# A nanobody against the CDI immunity protein domain-containing protein from Paenibacillus

Target sequence: MSNENTYEKKLIDLYYFAIGDGNFIKALEKYCNGQGFGNEHIWCLFSGELEEWEEGYFGENGVCYFFDHPAVDEDVTIVLDYPTFYGYLKEASEAYLLQHSDDKDLVESRLHEIKRKFEII

Starting nanobody, numbered sequentially along the chain: QVQLVESGGGLVQAGGSLRLSCAASGSTIEDNIVGWYRQAPGKERELVAAIIVSIGLIYYADSVKGRFTISRDNAKNTVYLQMNSLKPEDTAVYYCAAYDWSSRRLYWGQGTQVTVSS

Predicted structure:
């Protein structure tokens, strides 16, 4: 069902590609703290990092991904609710673990923490 | 199994140009994100450029925007990095990387050295 290679999925896959294998665990730790991760031009923010009056505010319960010009031709943003964010994160984690199986317990522990923190059912 | 083979690296004077090639086998690049990373001695590997091949969306790092161009030739199953106006700080091992959507695996080439002399 969520395996379709949609435009949204393609961009989220690019986000994880830009993070790379070397930073995947660090990204998980940031998400556990409700904090985004990325480089200067491909990155994300959690709702708790912005106040309602701030430019770029995107709602109370979600994750916003940014793909910024001039690194890409036009600015693109994607706002995901927490269940959708977690679904893509779980897919990225499975891909990571196919080639980093020694990190299985750590990754699963961080995923559990994230799921509980954002009340994802 | 996907394999990535880089070529085109070498020694060049500052201001010069090189074209890197990444030939893929075992997967069509149309199913992939393909990109170029580089790693200078003592530094972390950094993403230089990437393309979502199926939709043609391209990313460049600030340090190379306007000087480097990523492109593809689907018939040859190959992605290129044209590097113009090279600077000594571009000196690094350049790696082709591909994320194969169908297998959900990230593949790396062996790397090709680029050395830019002043």
């Amino acid at each position: 069902m969520s395996n379709e290679n949609t435009y949204e999925k393609k961009l989220i896959d690019l986000y994880y590609f830009a993070i790379g294998d070397g930073n995947f665990i660090k990204a998980l730790e940031k998400y556990c703290n409700g904090q985004g991760f990325g480089n200067e031009h491909i990155w994300c923010l959690f709702s708790g990092e912005l106040e309602e009056w701030e430019e770029g505010y995107f709602g109370e319960n979600g994750v916003c991904y940014f793909f910024d010009h001039p690194a890409v031709d036009e600015d693109v943003t994607i706002v995901l609710d927490y269940p959708t964010f977690y679904g893509y994160l779980k897919e990225a984690s499975e891909a990571y673990l196919l080639q980093h199986s020694d990190d299985k317990d750590l990754v699963e522990s961080r995923l559990h923490e994230i799921k509980r923190k954002f009340e994802i059912i | 199994q996907v394999q990535l083979v880089e070529s085109g690296g070498g020694l060049v004077q500052a201001g010069g140009s090189l074209r890197l090639s990444c030939a893929a086998s075992g997967s069509t690049i149309e199913d992939n994100i393909v990109g170029w990373y580089r790693q200078a001695p003592g530094k972390e590997r950094e993403l230089v450029a990437a393309i979502i091949v199926s939709i043609g969306l391209i990313y460049y790092a600030d340090s190379v925007k306007g000087r480097f161009t990523i492109s593809r030739d689907n018939a040859k199953n190959t992605v290129y990095l044209q590097m113009n106006s090279l600077k000594p700080e571009d000196t690094a091992v350049y790696y082709c990387a591909a994320y194969d959507w169908s297998s959900r695996r990230l593949y790396w080439g062996q790397g090709t050295q680029v050395t830019v002399s002043s």

All structures, and every gain, loss or neutral effect described here, were computed rather than measured.

## Round 1: A50M/L106A

Binder residues A50 in CDR2 and L106 in CDR3 both packed against target F17, and the backbone of L106 hydrogen-bonded to target Q99. Adding A50M/L106A was predicted to make binding far weaker, so the starting design remained the parent. No reliable complex emerged. Methionine may have crowded F17, or alanine may have left a gap.

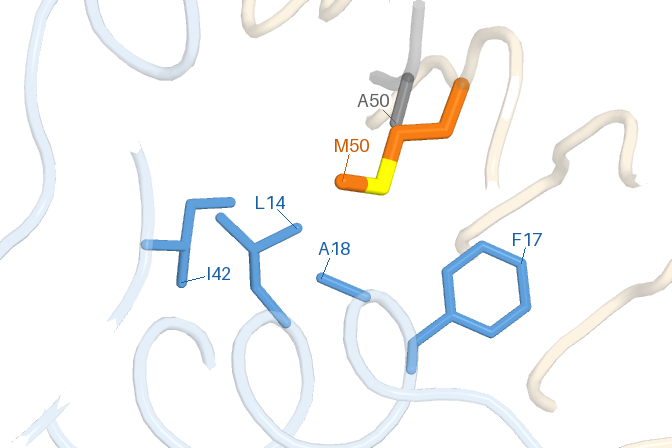
A50M near target L14, F17, A18 and I42, with the old side chain gray, the new one orange and target residues blue. Throughout, dashed lines are the polar contacts of just the one model drawn; the text counts only contacts that most of the models share.

## Round 2: I55F/L57N

In CDR2, I55 rested on target Y7 and K10, while L57 grazed target Y7, L11, L14 and V72. I55F/L57N seemed to diminish predicted affinity sharply and was dropped. F55 kept the same partners, and N57 hydrogen-bonded to Y7 and touched target H69. Placing an amide beside a largely nonpolar patch may have been costly, though the phenylalanine could share the blame.

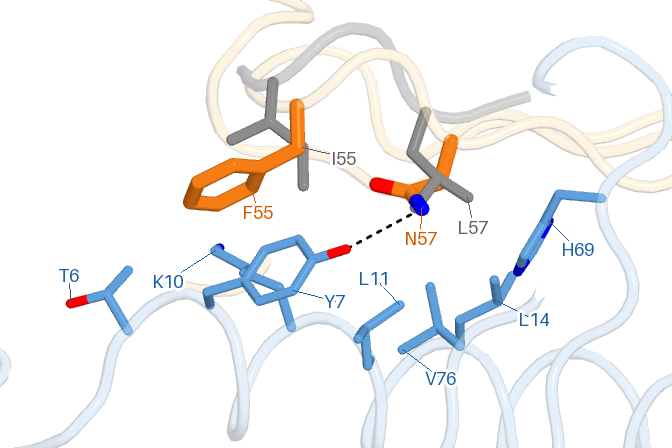
I55F/L57N beside target Y7, K10, L11, L14 and H69.

## Round 3: G35S/S103G

G35 in CDR1 lay just within reach of target F17, and S103 in CDR3 had no lasting partner. The computed verdict on G35S/S103G was much worse, and the parent stood. The variant could not be placed with confidence, perhaps because even serine took up room that F17 needed, or because glycine loosened CDR3.

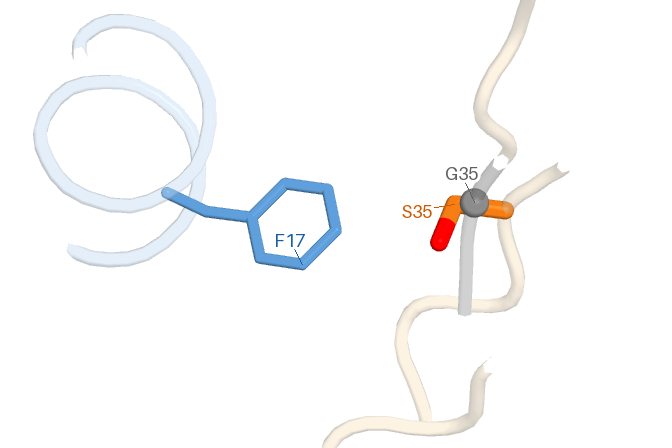
G35S next to target F17.

## Round 4: V34N/I58V/Y99P

V34 in CDR1 brushed target F17, I58 in CDR2 skimmed target A71, V72 and D73, and Y99 in CDR3 packed on target D13 and F17. V34N/I58V/Y99P was expected to weaken the complex greatly and was discarded. Its binding mode was uncertain. Proline, which removed an aromatic ring and constrained the backbone, was a plausible but unproven cause.

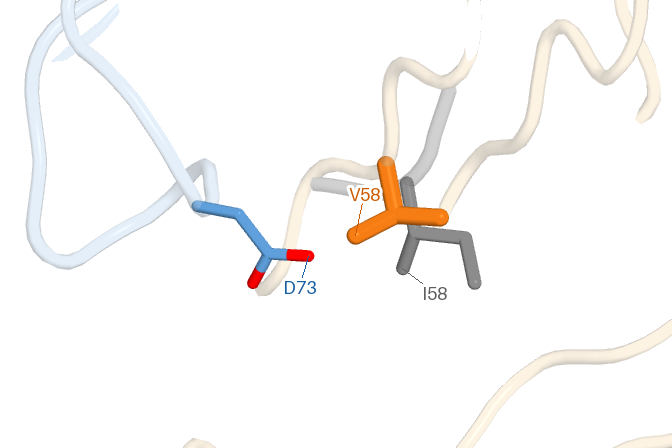
I58V near target D73.

## Round 5: I58W/R104K/L106H

Binder I58 lay at the rim, R104 formed a salt bridge with target E94, and L106 contacted target F17 and Q99. The modelled consequence of I58W/R104K/L106H was essentially no change, and the parent was retained. W58 stayed peripheral, and K104 paired with target E4 and E91 instead. H106 lost the F17 packing but kept the backbone bond to Q99, suggesting that leucine was dispensable there.

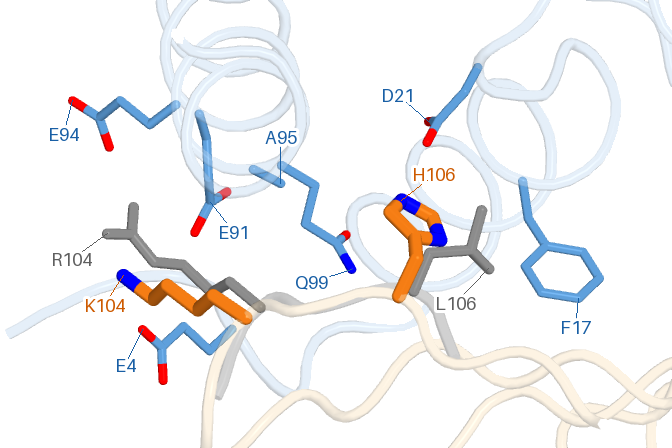
R104K/L106H among target E4, F17, E91, E94 and Q99.

## Round 6: A50M/I52F/W101L

In CDR2, A50 met target F17 and I52 met target K10 and L14. W101 in CDR3 lay along target N3, E4, N5 and K9, with a hydrogen bond to N5. Against the parent, A50M/I52F/W101L computed as strongly negative for binding and was rejected. No convincing arrangement was found. A50M had now appeared in two heavy losses, which hinted at crowding without isolating it.

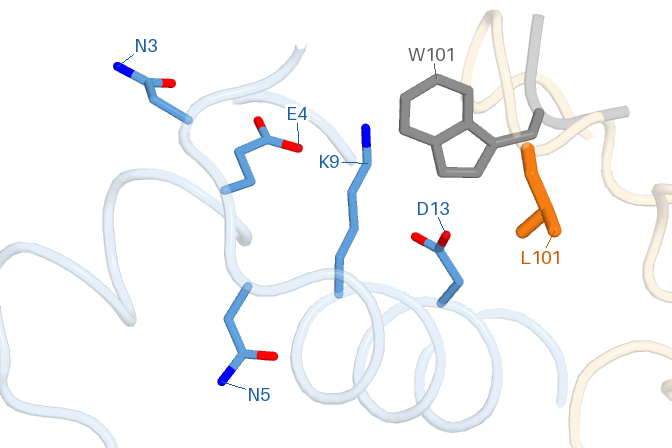
W101L beside target N3, E4, N5, K9 and D13.

## Round 7: R104N/L106N

These CDR3 edits replaced the arginine paired with target E94 and the leucine touching target F17 and Q99. Adding R104N/L106N was predicted to make binding tighter, and the variant became the parent. N104 hydrogen-bonded to the backbone of target E91, while N106 preserved the backbone bond to Q99. Compact amides may have suited this polar edge, where an exposed salt bridge can be worth little, but neither edit could be credited alone.

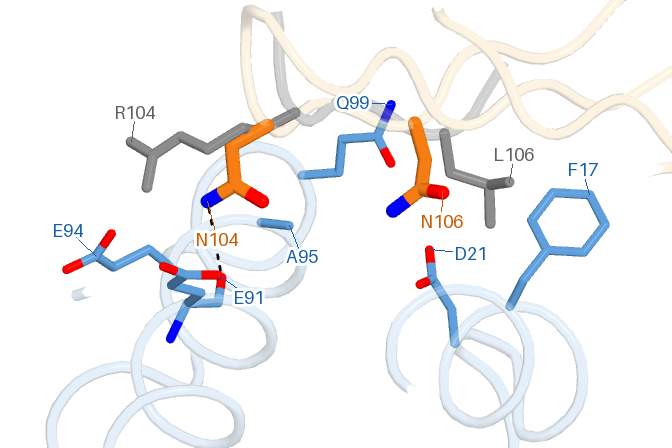
R104N/L106N near target F17, E91, E94, A95 and Q99.

## Round 8: I52G/Y59R/W101Y

Binder I52 covered target K10 and L14, Y59 in CDR2 packed on target I42, A71 and V72, and W101 touched target E4, N5 and K9. I52G/Y59R/W101Y appeared to cut predicted affinity severely and was set aside. The complex was no longer well defined. Stripping away the isoleucine and bringing a charge to a nonpolar surface could each have contributed.

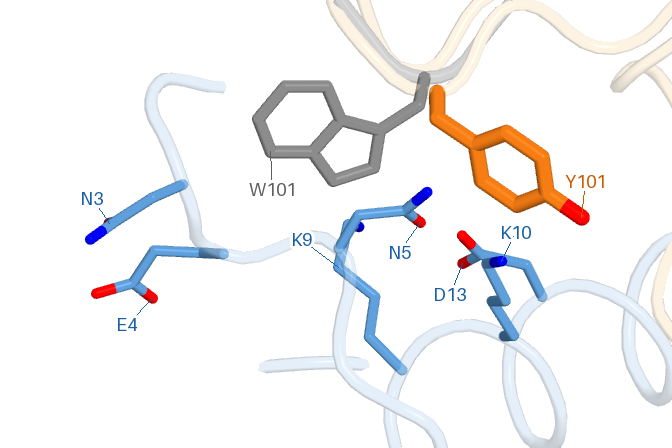
W101Y near target E4, N5, K9, K10 and D13.

## Round 9: L57F

Binder L57 only grazed target L11, L14 and V72. The computed call on L57F was better, and the edit was carried forward. F57 packed against all of those residues and reached target F67 and V76. Elsewhere, binder W101 shifted toward target K10 and D13, and binder K65 lost a salt bridge to target D73. The ring probably filled a hydrophobic pocket that leucine had left partly empty.

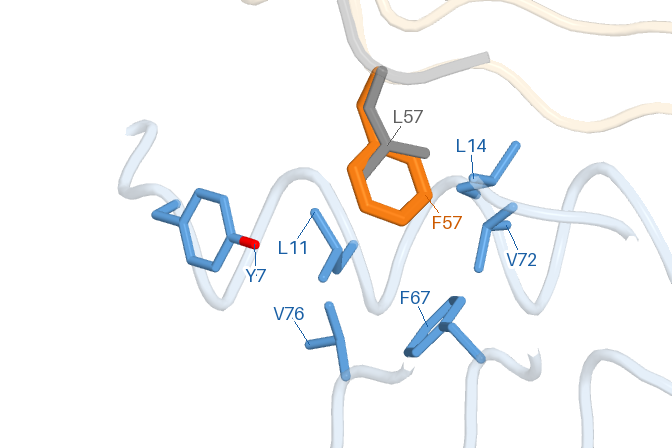
L57F among target L11, L14, F67, V72 and V76.

## Round 10: N32L/I58T/W101S

N32 in CDR1 had no steady contact, and I58 skimmed target A71, V72 and D73. W101 packed on target N5, K10 and D13 and hydrogen-bonded to D13. N32L/I58T/W101S was expected to strengthen the complex and became the new parent. L32 remained unengaged, T58 stayed marginal, and S101 made just a hydrogen bond to N5. The contacts did not explain the gain, though they suggested that the large indole was unnecessary.

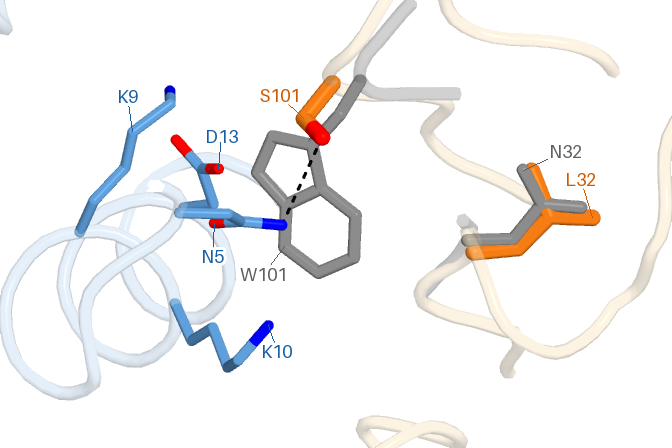
N32L/W101S with target N5, K9, K10 and D13.

## Round 11: S101D

Binder S101 hydrogen-bonded to target N5. The modelled effect of S101D on complex formation was negligible, so serine stayed. D101 formed a salt bridge with target K9 but also approached the acidic target residues D13 and E91. Attraction and repulsion may have cancelled.

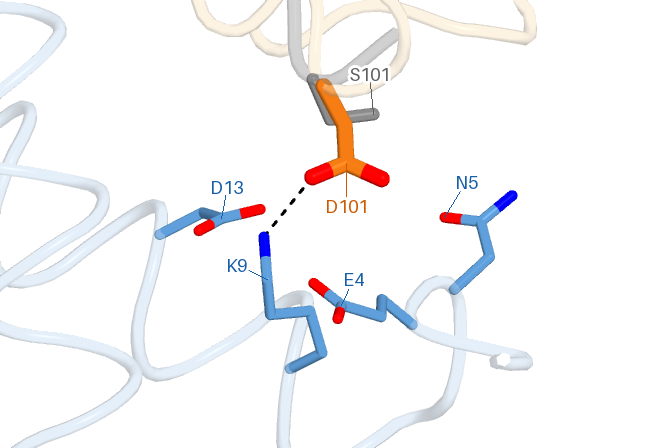
S101D near target E4, N5, K9 and D13.

## Round 12: S54R

S54 in CDR2 hydrogen-bonded to target K10. Compared with the parent, S54R computed as roughly flat for binding and was not adopted. R54 packed against K10 instead, apparently trading one modest contact for another at a site open enough to tolerate like charges.

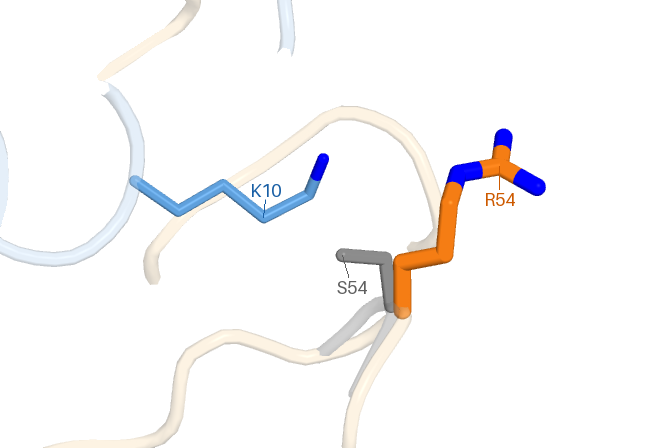
S54R beside target K10.

## Round 13: A50G/F57A/N104Q

Binder A50 touched target F17, and F57 occupied the pocket around target L11, L14 and F67. N104 bonded to the backbone of target E91 and packed on target A95. Adding A50G/F57A/N104Q was predicted to make binding much weaker, and the parent was kept.

G50 lost its contact, A57 reached only target A71, and Q104 retained only A95. Binder Y59 also slipped off target A71 and V72, and binder Y60 lost its backbone bond to A71. Emptying the pocket was a likely contributor, consistent with round 9.

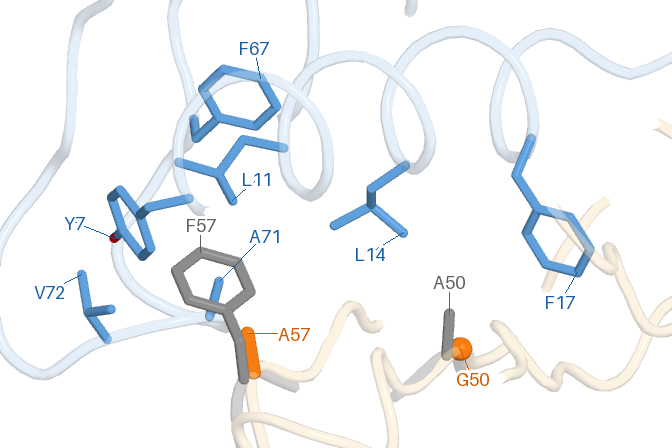
A50G/F57A with target L11, L14, F17, F67, A71 and V72.

## Round 14: I33E/S54R

I33 in CDR1 packed on target D13, L14 and F17, and S54 bonded to target K10. I33E/S54R seemed to reduce predicted affinity drastically and was abandoned. No dependable structure resulted. Since S54R alone had been neutral, I33E was the likely cause, placing a carboxylate against nonpolar side chains and beside the acidic D13.

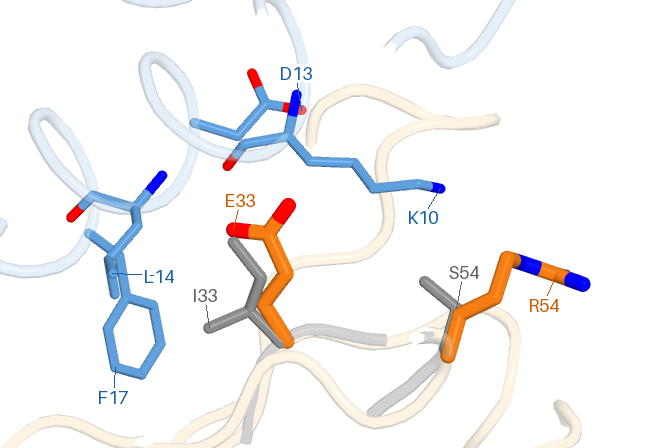
I33E/S54R, laid onto the parent's pose, near target K10, D13, L14 and F17.

## Round 15: I52L/Y59S

Binder I52 packed on target K10, L11 and L14. Y59 covered target I42, A71 and V72 and hydrogen-bonded to target N39. The computed verdict on I52L/Y59S was far worse, and neither edit was kept. L52 held only K10, S59 scarcely reached I42 and A71, and the backbone bond from binder Y60 to A71 disappeared. Both edits thinned the nonpolar packing, which probably loosened CDR2.

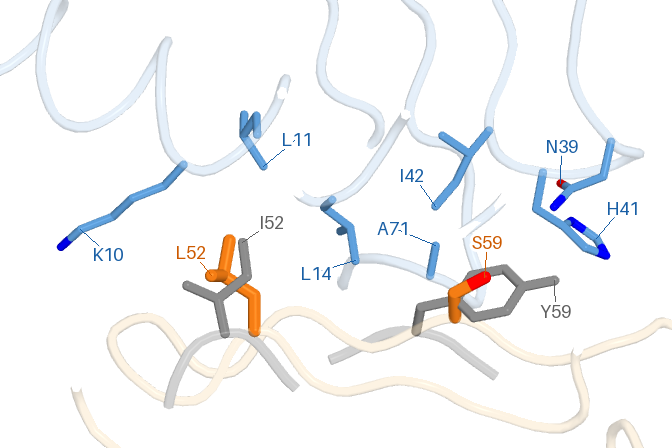
I52L/Y59S near target K10, L11, L14, N39, I42 and A71.

## Round 16: I33L/Y99F

Binder I33 and Y99 both packed on target D13 and F17, with I33 also touching target L14. I33L/Y99F was expected to leave the complex about as stable, and the parent remained. The new residues kept the same partners, suggesting that nonpolar bulk mattered more than the exact branching or the tyrosine hydroxyl.

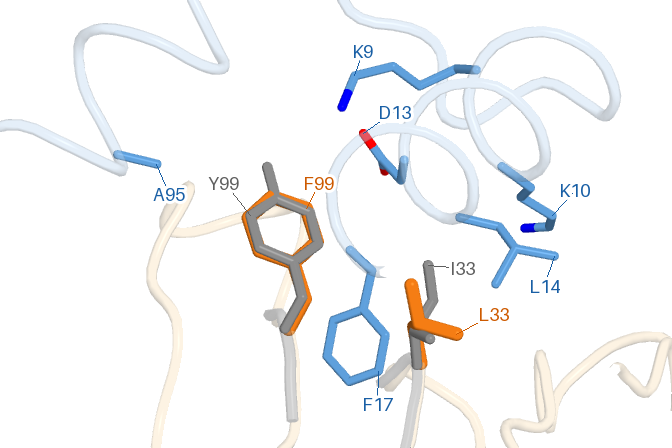
I33L/Y99F against target D13, L14 and F17.

## Round 17: F57H/Y59A/S101N

Binder F57 filled the hydrophobic pocket, Y59 contacted target N39, I42, A71 and V72, and S101 bonded to target N5. The modelled consequence of F57H/Y59A/S101N was a loss, and the variant was dropped.

H57 hydrogen-bonded to target Y7 and packed on it and L11, giving up the rest of the pocket. A59 kept only I42, while N101 touched N5 and bonded to target D13. Binder Y60 and K65 lost their bonds to the backbone of target A71 and P70. The new polar contacts apparently did not make up for the lost aromatic packing.

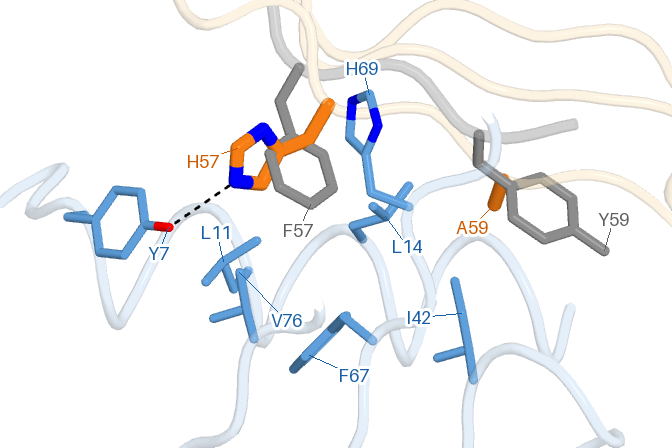
F57H/Y59A among target Y7, L11, L14, I42, F67 and V76.

## Round 18: G35D

Binder G35 made only glancing contact with target F17. Against the parent, G35D computed as strongly negative for binding and was rejected. No trustworthy complex was obtained. Together with round 3, this suggested that the absence of a side chain left room for F17, and burying a charge would have added to the cost.

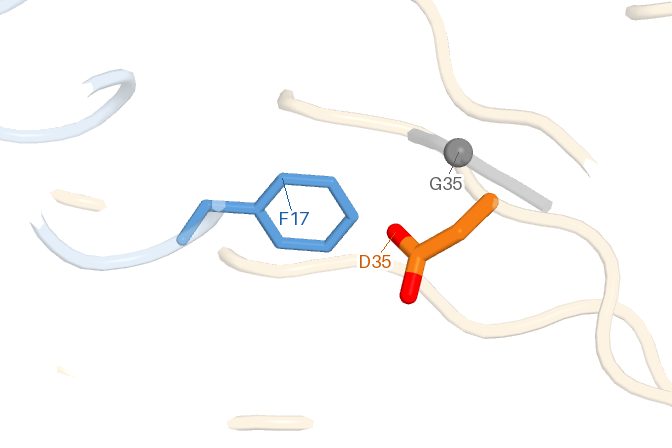
G35D next to target F17.

## What this target wants from a binder

The best design came from round 10. It carried N32L/L57F/I58T/W101S/R104N/L106N and was predicted to bind far better than the start, with a confidently modelled interface.

Final sequence: QVQLVESGGGLVQAGGSLRLSCAASGSTIEDLIVGWYRQAPGKERELVAAIIVSIGFTYYADSVKGRFTISRDNAKNTVYLQMNSLKPEDTAVYYCAAYDSSSNRNYWGQGTQVTVSS

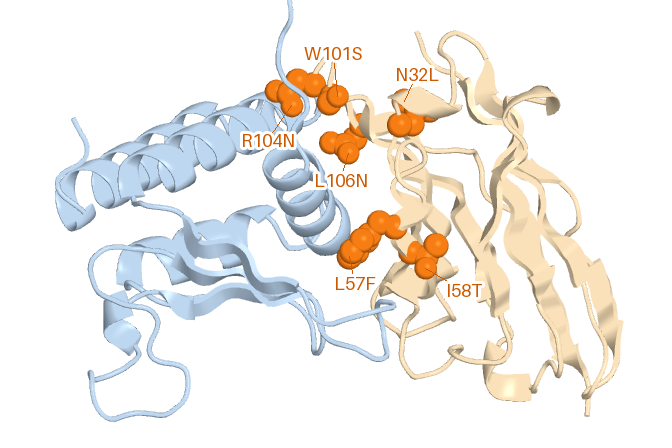
The final complex, with the target pale blue, the binder pale orange and the side chains that differ from the start as orange spheres.

The predictions favored a close, largely nonpolar fit around target F17, supplied by binder I33, Y37, L47, A50, A97 and Y99. Position 33 needed a hydrophobic side chain, and position 99 accepted either tyrosine or phenylalanine. Glycine at 35 and alanine at 50 were best retained, although position 50 was never tested alone.

CDR2 carried the other main patch. The models preferred phenylalanine at 57, in the pocket of target L11, L14, F67, V72 and V76, the only gain traced to a single edit. Every variant that replaced binder I52 or Y59 also fared worse, always alongside other edits. In the framework, binder Y60 and K65 held the backbone of target A71 and P70.

The rim was more forgiving. Binder positions 54 and 58 tolerated varied side chains, and the favored designs had small, neutral polar residues at 101, 104 and 106. New salt bridges there brought no predicted benefit. The changes to avoid were charge or crowding beside target F17, small or polar residues in the pocket at binder position 57, and loss of the ring at 59.